Editing a minibinder against archaeal VapC9

An isoleucine stands out among the lysines and glutamates of one helix in VapC9, an archaeal PIN-like domain protein and the target here. A 67-residue minibinder is modelled against this oily spot and its charged surroundings. Every structure and binding effect described below comes from calculation, not measurement.

Target sequence: MEQSSKVAFDTNMLLNIARFNIDVFEETGKLLGKAEFVVPRQVIQELDKLSHNGPKTRKEANVAKILIEKRHVKIVENAEKGADEALRKMAPETIIATNDKELKNSVKKLNGKVLYLRQKKKLEIC

Starting binder sequence: QKIKLSELKVSDLSTSTLMFLLQFYIYYQEYLGGDDDEEDADVFYKNPNKGIQYIARKFLKYLKKNQ

The two are predicted to dock like this:
């Protein structure tokens, strides 16, 4: 495929890698074909905070960091204060991967597409 | 050729091997009775390649202990 979709991931979707033993980047590629994976800097900052939390959350964040490295996920710089605002501003050009209901509704109001995890293992787009 | 553990990179591992090691890392203490020494917080701060070296070291130690 010579043209690719761009997909941005929120923090909880990245934590789902460990929670459900799923490579969300691989599954996104299976669904969309060739895809460019991105995260805003604010998501990296959230993962960094979680890496210093209690033992379970720390490991989940560390797994996410390794997969981000493995998949060459691009970090997008921006001036937003929070991850949700940064992600919302990427819509509708970028598909937003999230299970957060409020963010999903915001992206859909902008005529954007949302990639979400159903039944712990299946990514779907709406 | 063997890669020294101190030189192991995330890019050196297949995705399936990586996912196996990450699952081991998540469930090592709970499932297999390993120690949780919290050293990973400092190791992963430096970079993901140091993180994967840490996980691999724990896995090799587990294998020796259970051989």
């Amino acid at each position: 495929m010579e043209q690719s979709s761009k997909v941005a991931f929120d923090t909880n979707m990245l934590l789902n890698i460990a929670r459900f033993n799923i490579d969300v980047f691989e599954e996104t590629g299976k669904l969309l074909g060739k895809a460019e994976f991105v995260v805003p800097r604010q998501v990296i900052q959230e993962l960094d905070k979680l890496s210093h939390n209690g033992p379970k959350t720390r490991k989940e964040a560390n797994v996410a960091k390794i997969l981000i490295e493995k998949r060459h996920v691009k970090i997008v710089e921006n001036a937003e204060k929070g991850a949700d605002e940064a992600l919302r501003k990427m819509a509708p050009e970028t598909i937003i991967a999230t299970n957060d209901k409020e963010l999903k509704n915001s992206v859909k109001k902008l005529n954007g597409k949302v990639l979400y995890l159903r039944q712990k293992k299946k990514l779907e787009i709406c | 050729q063997k890669i020294k553990l101190s030189e192991l990179k995330v890019s050196d591992l297949s995705t399936s091997t990586l996912m196996f090691l990450l699952q081991f890392y998540i469930y090592y203490q709970e499932y297999l009775g390993g120690d949780d020494d919290e050293e990973d917080a400092d190791v992963f701060y430096k970079n993901p390649n140091k993180g994967i070296q840490y996980i691999a070291r724990k896995f090799l130690k587990y294998l020796k202990k259970n051989q």

That isoleucine is target I66, initially covered by binder V10, L18, L22 and F44. The starting binder is the first working design, and each new design is made from and compared with the working design of the moment. Edited residues always belong to the binder.

The first edit, D40→S, replaces a loop aspartate that lies against target R58 and forms a salt bridge with it. Predicted affinity decreases. Serine finds no lasting partner, and binder Y25 loses touch with target V63. A short, neutral side chain probably cannot replace the attraction between carboxylate and arginine, so D40 stays.

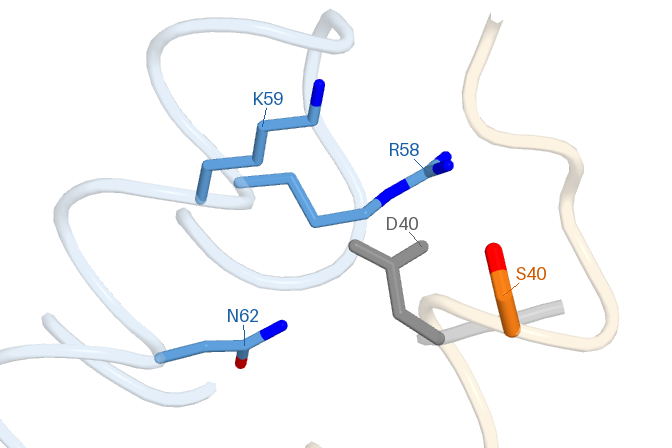
D40→S near target R58, K59 and N62, with the old side chain gray, the new one orange and target residues blue. These views use one predicted model apiece and draw its polar contacts as dashes; the description keeps to bonds found in a majority of the models.

Next come Q29→M in helix 1, where glutamine grazes target K59, and G51→I in helix 3, where glycine has no steady contact. The pair is predicted to improve binding and enters the working design. M29 rests against target P55 and K59, while I51 meets N62, K65 and I66. Both plausibly add nonpolar contact, since even lysine has a hydrocarbon stem. The gain comes despite binder F44 leaving the interface and D40 losing its salt bridge in this model.

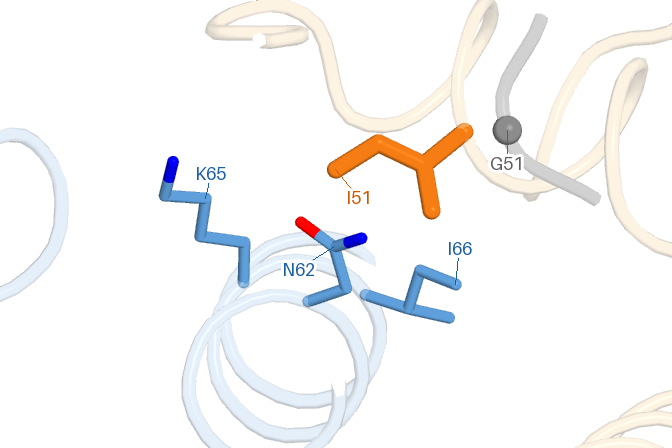
G51→I beside target N62, K65 and I66.

D35→A alters a loop aspartate that only brushes target P55. The modelled interaction gets stronger, and A35 is kept. Alanine settles against the proline, whose nonpolar ring likely suits a methyl group better than a charge. Binder E30 also leans onto target K59, although binder D36 loses its salt bridge to R58.

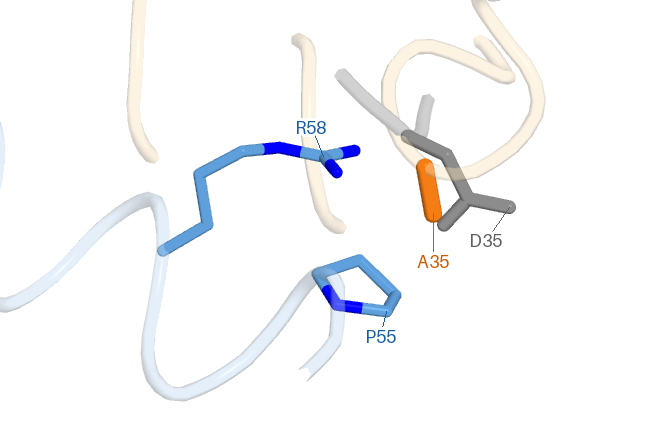
D35→A near target P55 and R58.

Y45→K removes a helix 2 ring that lies against target S51, R58 and N62, at a position with a backbone hydrogen bond to K65. This is a poorer predicted binder, and it is set aside. Lysine holds no steady contact, and binder D42 loses its hydrogen bond to target H52. A flexible, positive chain probably fits badly between an arginine and a lysine.

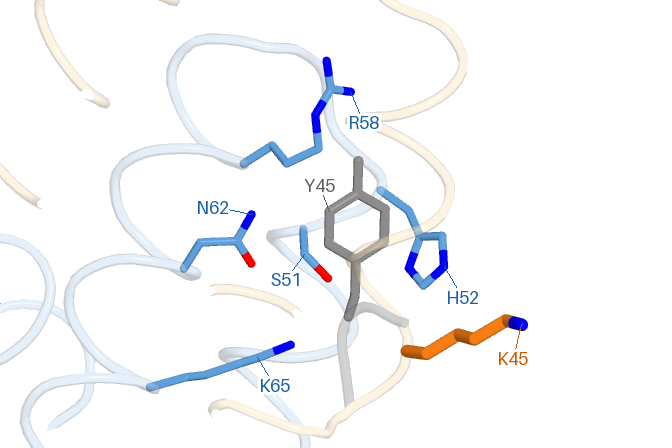
Y45→K among target S51, H52, R58, N62 and K65.

Another design combines V10→I, at a loop valine touching target I66, E69 and K70, with M29→Q, which gives up the methionine on P55 and K59. Predicted affinity decreases sharply, and neither edit is kept. I10 retains the valine's partners, whereas Q29 reaches K59 but not P55. The uncovered proline is the likelier cause, though this pair alone cannot establish that.

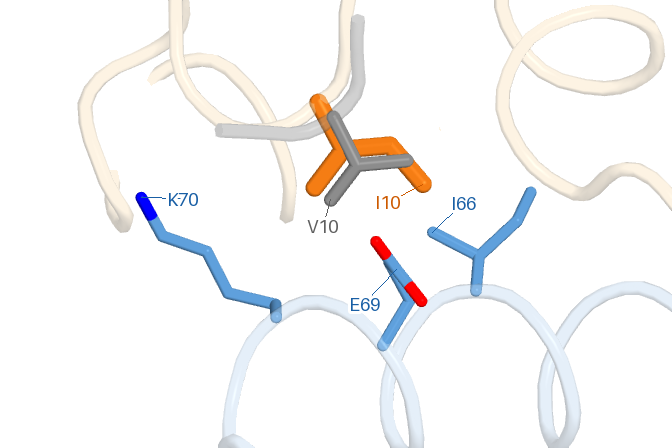
V10→I beside target I66, E69 and K70.

Four edits then arrive together: T15→D, E30→D, Y45→W and A56→V. Beforehand, T15 skims target K70 and R71, E30 touches and forms a salt bridge with K59, Y45 lies across S51, R58 and N62, and A56 has no steady target contact. The calculation favors the set, which becomes the working design. D15 forms salt bridges with K70 and R71, D30 preserves the bridge to K59, W45 keeps the tyrosine's contacts, and V56 remains off the interface. The added charge pairing is an attractive explanation, but no single edit can take the credit.

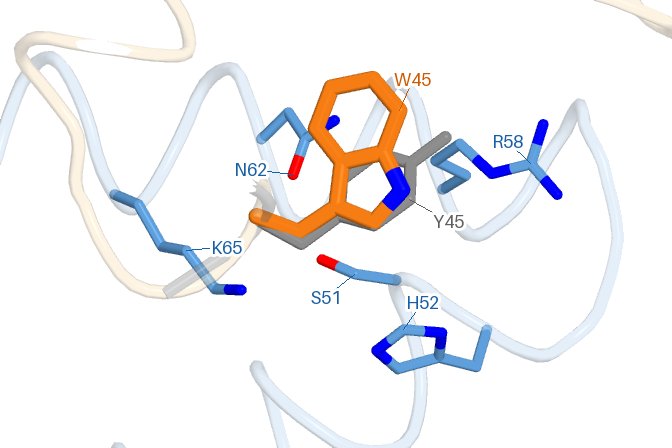
Y45→W among target S51, H52, R58, N62 and K65.

S11→D changes a loop serine at the fringe of target K70, and W45→D replaces the ring spanning S51, R58 and N62. The modelled interaction gets weaker, so both are dropped. D11 gains a hydrogen bond to target H72 but sits near the like charge of E69, and D45 merely grazes K65. Repulsion and the loss of a broad contact surface could both contribute.

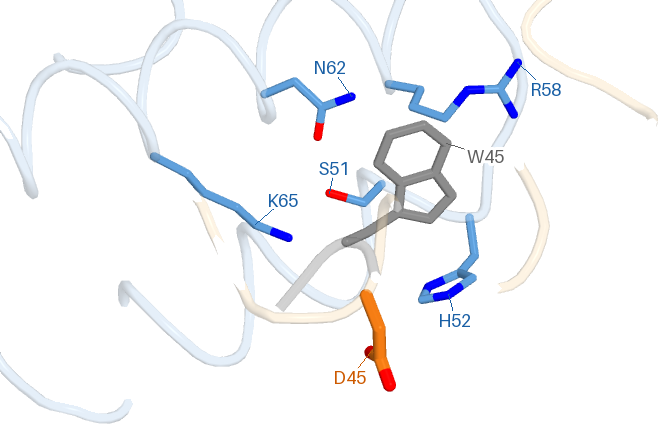
W45→D among target S51, H52, R58, N62 and K65.

V10→I now appears alone, again at the valine touching target I66, E69 and K70. Predicted affinity is essentially unchanged, and V10 stays. Isoleucine meets the same partners, so its extra carbon seems to add little. This points to M29→Q as the source of the earlier sharp loss, although the surrounding sequence has since changed.

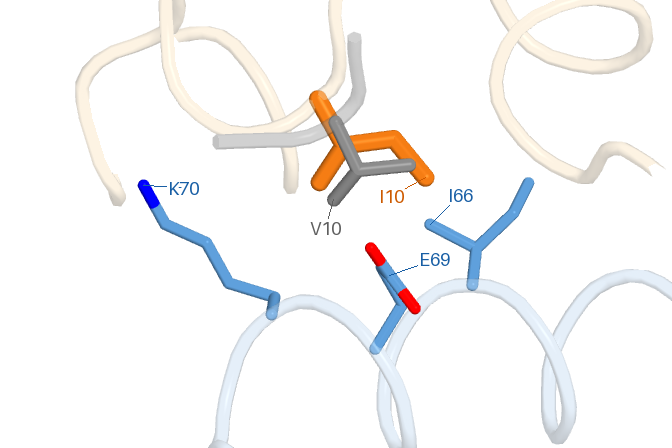
V10→I on its own, beside target I66, E69 and K70.

Y25→F and D40→N are conservative edits. Y25, in helix 1, touches target K59, N62 and V63 and hydrogen bonds to N62; D40 again has its salt bridge to R58 in the working design. Together they are predicted to impair binding and are not adopted. F25 keeps the ring contacts without the hydrogen bond, and N40 offers R58 only a neutral hydrogen bond. Similar shape apparently does not make up for the lost polar chemistry.

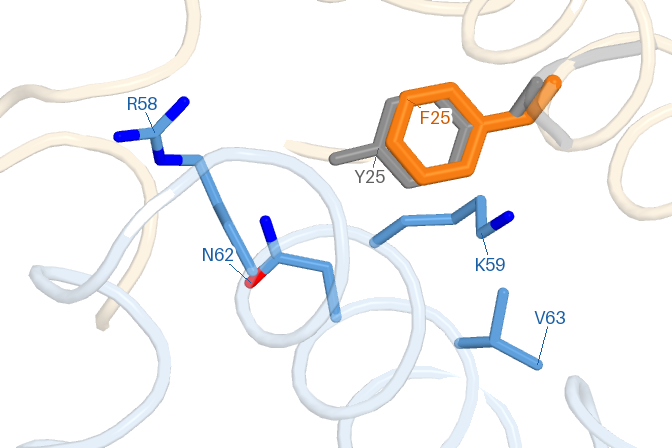
Y25→F near target R58, K59, N62 and V63.

The next design carries V10→M, L13→Q, P48→Y and I52→Y. V10 touches target I66, E69 and K70, and the backbone of L13 hydrogen bonds to K70. In helix 3, P48 rests on I66 and E69, while I52 just reaches I66. The calculation strongly disfavors this design, which is discarded. No reliable binding arrangement emerges, so its contacts cannot be read. Crowding around I66 is one possibility.

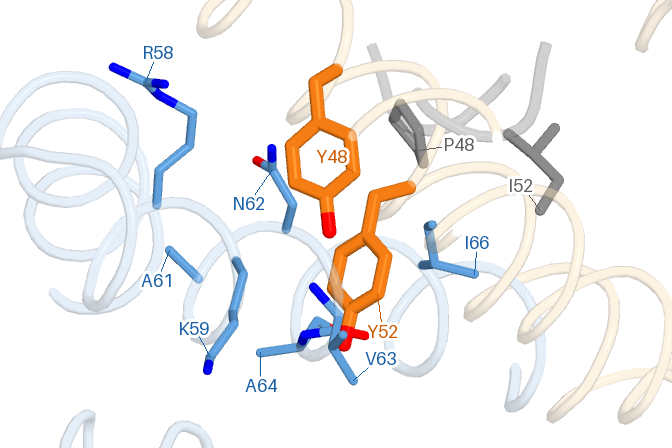
P48→Y and I52→Y, laid onto the earlier design's pose, near target N62, V63 and I66.

D42→Y replaces the helix 2 aspartate that hydrogen bonds to target H52, and I55→Y enlarges a helix 3 residue in faint contact with I66. The result is a much poorer predicted binder, also discarded. Y42 has no steady partner, and Y55 only skims target N62, V63 and I66. Meanwhile, binder Y25 loses its hold on N62 and V63, suggesting that the new ring at 55 intrudes on its place.

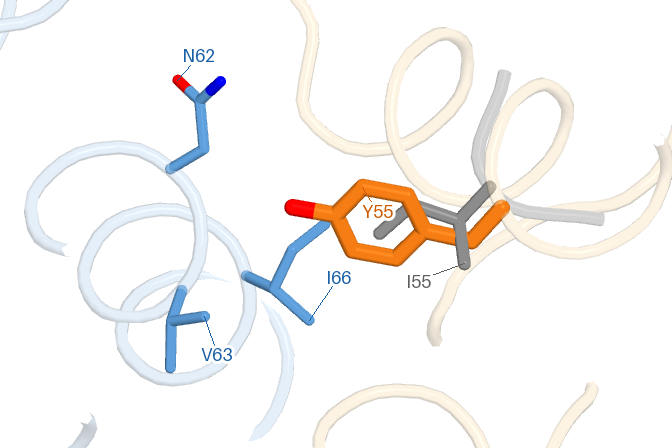
I55→Y beside target N62, V63 and I66.

With D40→Y and P48→Y, tyrosines replace the aspartate paired with target R58 and the proline against I66 and E69. Predicted affinity decreases steeply, and the working design stands. Y40 touches R58 without a salt bridge. Y48 adds target K65 to the proline's partners, but binder I51 loses K65 and M29 loses P55. Larger side chains may gain local contact while unsettling the fit elsewhere.

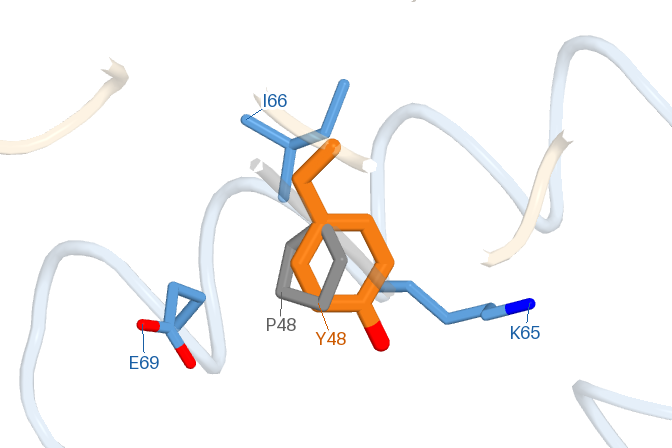
P48→Y beside target K65, I66 and E69.

I26→L reshapes a helix 1 residue touching target A18 and V63, while D42→H changes the hydrogen bond partner of H52. The modelled interaction weakens, and neither edit carries forward. Leucine keeps the same neighbors, but H42 makes only glancing contact with H52, and binder M29 and A35 both slip off target P55. Either the missing hydrogen bond or that slippage could explain the decline.

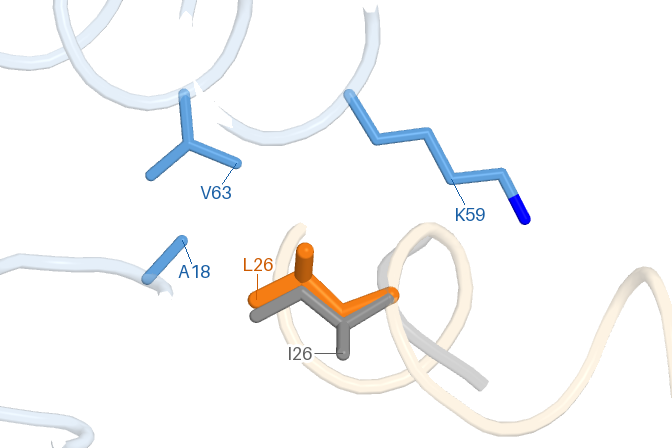
I26→L near target A18, K59 and V63.

D40→H and P48→V again alter the salt bridge to target R58 and the contact with I66 and E69. They are predicted to impair binding severely and are left behind. Neither new residue holds a steady target contact, and binder I26, W45 and I51 also lose some of their reach. Besides the lost charge, proline's rigid backbone may matter for positioning helix 3.

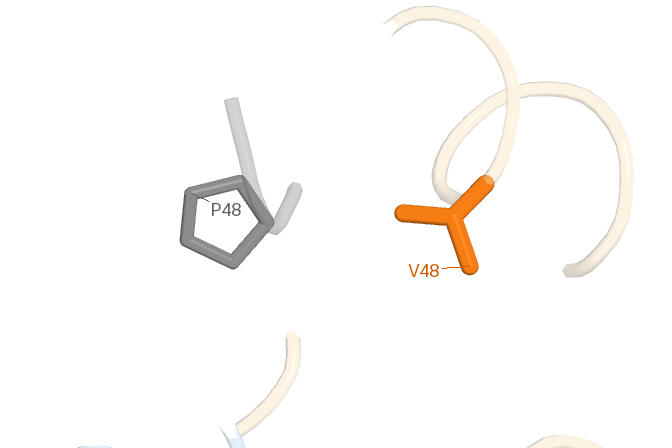
P48→V, with the old binder laid onto the new pose and no target residue close enough to be drawn.

S14→F changes a loop serine that brushes target K70, and D15→M replaces the aspartate paired with K70 and R71. This design is heavily disfavored by the calculation and is not kept. Its placement on the target is too uncertain to interpret. Losing the charge pairing may contribute, but the earlier threonine at 15 was neutral too, so added bulk is also suspect.

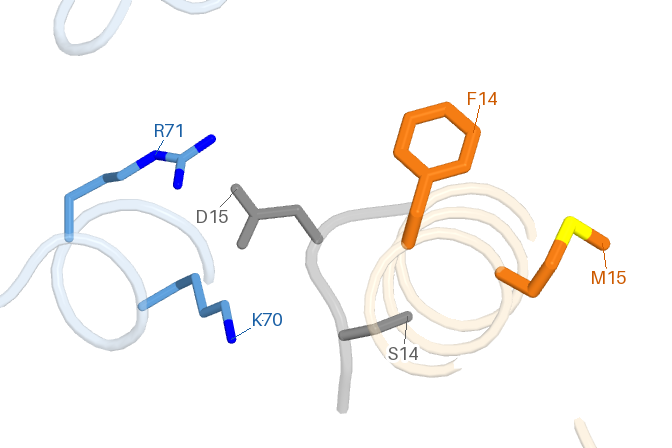
D15→M and S14→F, laid onto the earlier design's pose, near target K70 and R71.

Next are S11→M, L18→M, Y25→I and I51→V. S11 grazes target K70; L18, in helix 1, touches I66 and K70; Y25 covers K59, N62 and V63; and I51 meets N62, K65 and I66. Predicted affinity decreases greatly, so all are dropped. The binder shifts on the target. M11 reaches K70 and H72, but M18 retains only K70, I25 has no steady contact, and V51 hardly reaches I66. Nonpolar character alone seems insufficient without the length and shape to cover this helix.

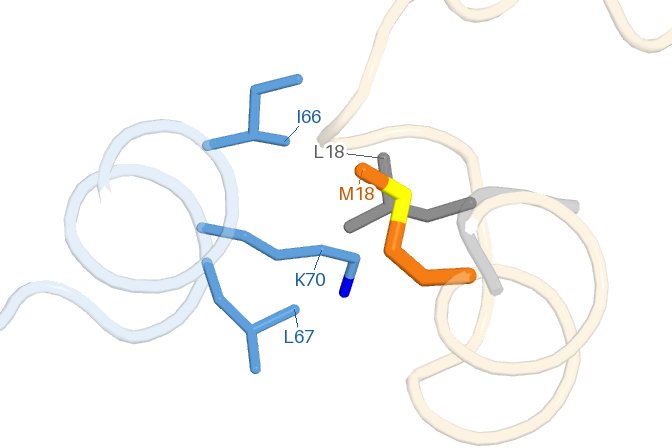
L18→M near target I66, L67 and K70.

M29→D, W45→Y, K46→E and P48→D form another design. M29 lies on target P55 and K59, W45 on S51, R58 and N62, K46 on D48, and P48 on I66 and E69. The modelled interaction gets much weaker, and the set is rejected. D29 bridges to K59 but abandons P55, E46 loses contact, and the aspartate at binder position 48 sits near target E69, a like charge. Y45 only brushes K65, although tyrosine fitted here earlier, which suggests that the new acids disturb its setting.

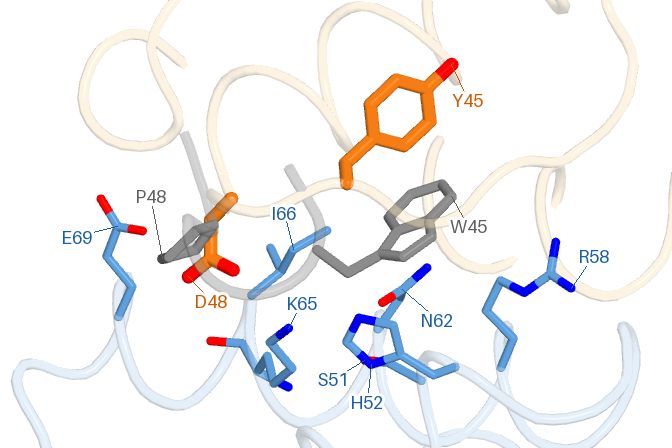
W45→Y and P48→D near target S51, R58, N62, K65, I66 and E69.

Another combination is D15→V, L22→W, Y25→V and I51→Y. D15 pairs with target K70 and R71, L22 in helix 1 covers V63, I66 and L67, and Y25 and I51 meet the helix around N62. It is a far poorer predicted binder and goes no further. The model cannot settle on a trustworthy complex. Lost polar contacts and large rings in place of fitted aliphatic chains are both plausible causes.

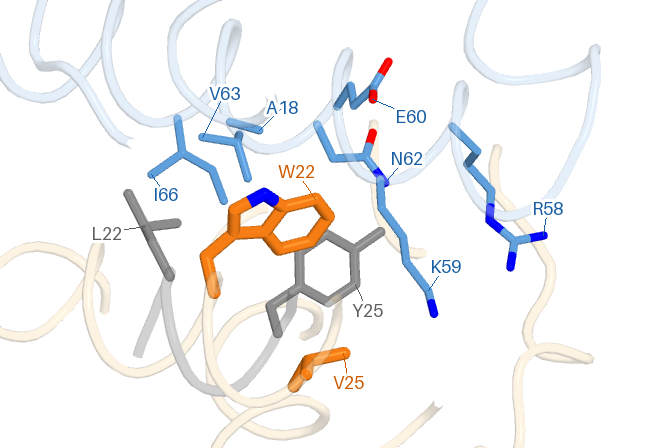
L22→W and Y25→V, laid out near target K59, N62, V63 and I66.

L13→Y edits the loop residue whose backbone hydrogen bonds to target K70. Predicted affinity decreases, and leucine stays. The backbone bond survives; elsewhere, binder A35 leaves target P55 and D36 regains a salt bridge to R58. The local contacts do not explain the decline.

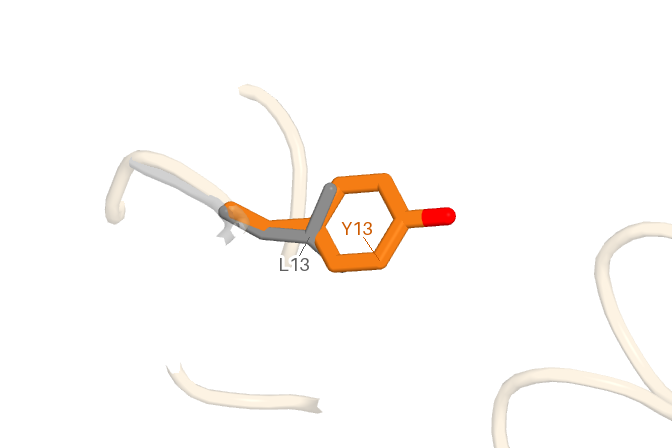
L13→Y, with no target residue close enough to be drawn.

The best design overall is the working design carrying T15→D, Q29→M, E30→D, D35→A, Y45→W, G51→I and A56→V. It is a far better predicted binder than the start, with a confidently modelled interface.

Final binder sequence: QKIKLSELKVSDLSDSTLMFLLQFYIYYMDYLGGADDEEDADVFWKNPNKIIQYIVRKFLKYLKKNQ

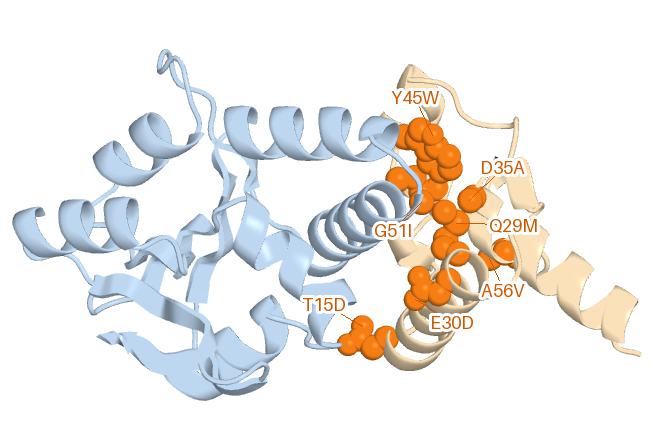
The whole final complex, with the target pale blue, the binder pale orange and side chains that differ from the start as orange spheres.

For this target, the predictions favor a fitted nonpolar cover over V63, I66 and L67, supplied by binder V10, L18, L22, I26, P48 and I51. Target P55 is best met by nonpolar side chains such as binder M29 and A35. Rings suit two binder positions: tyrosine at 25, hydrogen bonding to target N62, and tryptophan or tyrosine at 45, across S51, R58 and N62.

Around this core, the calculation prefers acids with specific partners: binder D15 with target K70 and R71, D30 with K59, D40 with R58, and D42 with H52. It disfavors designs that remove these pairings, put acids near target E69 or against P55, replace the ring at 45 with a charged chain, or add bulky rings around I66. Many of these preferences rest on combined edits; the clearest single-position evidence supports alanine at 35, aspartate at 40, a ring at 45 and leucine over tyrosine at 13.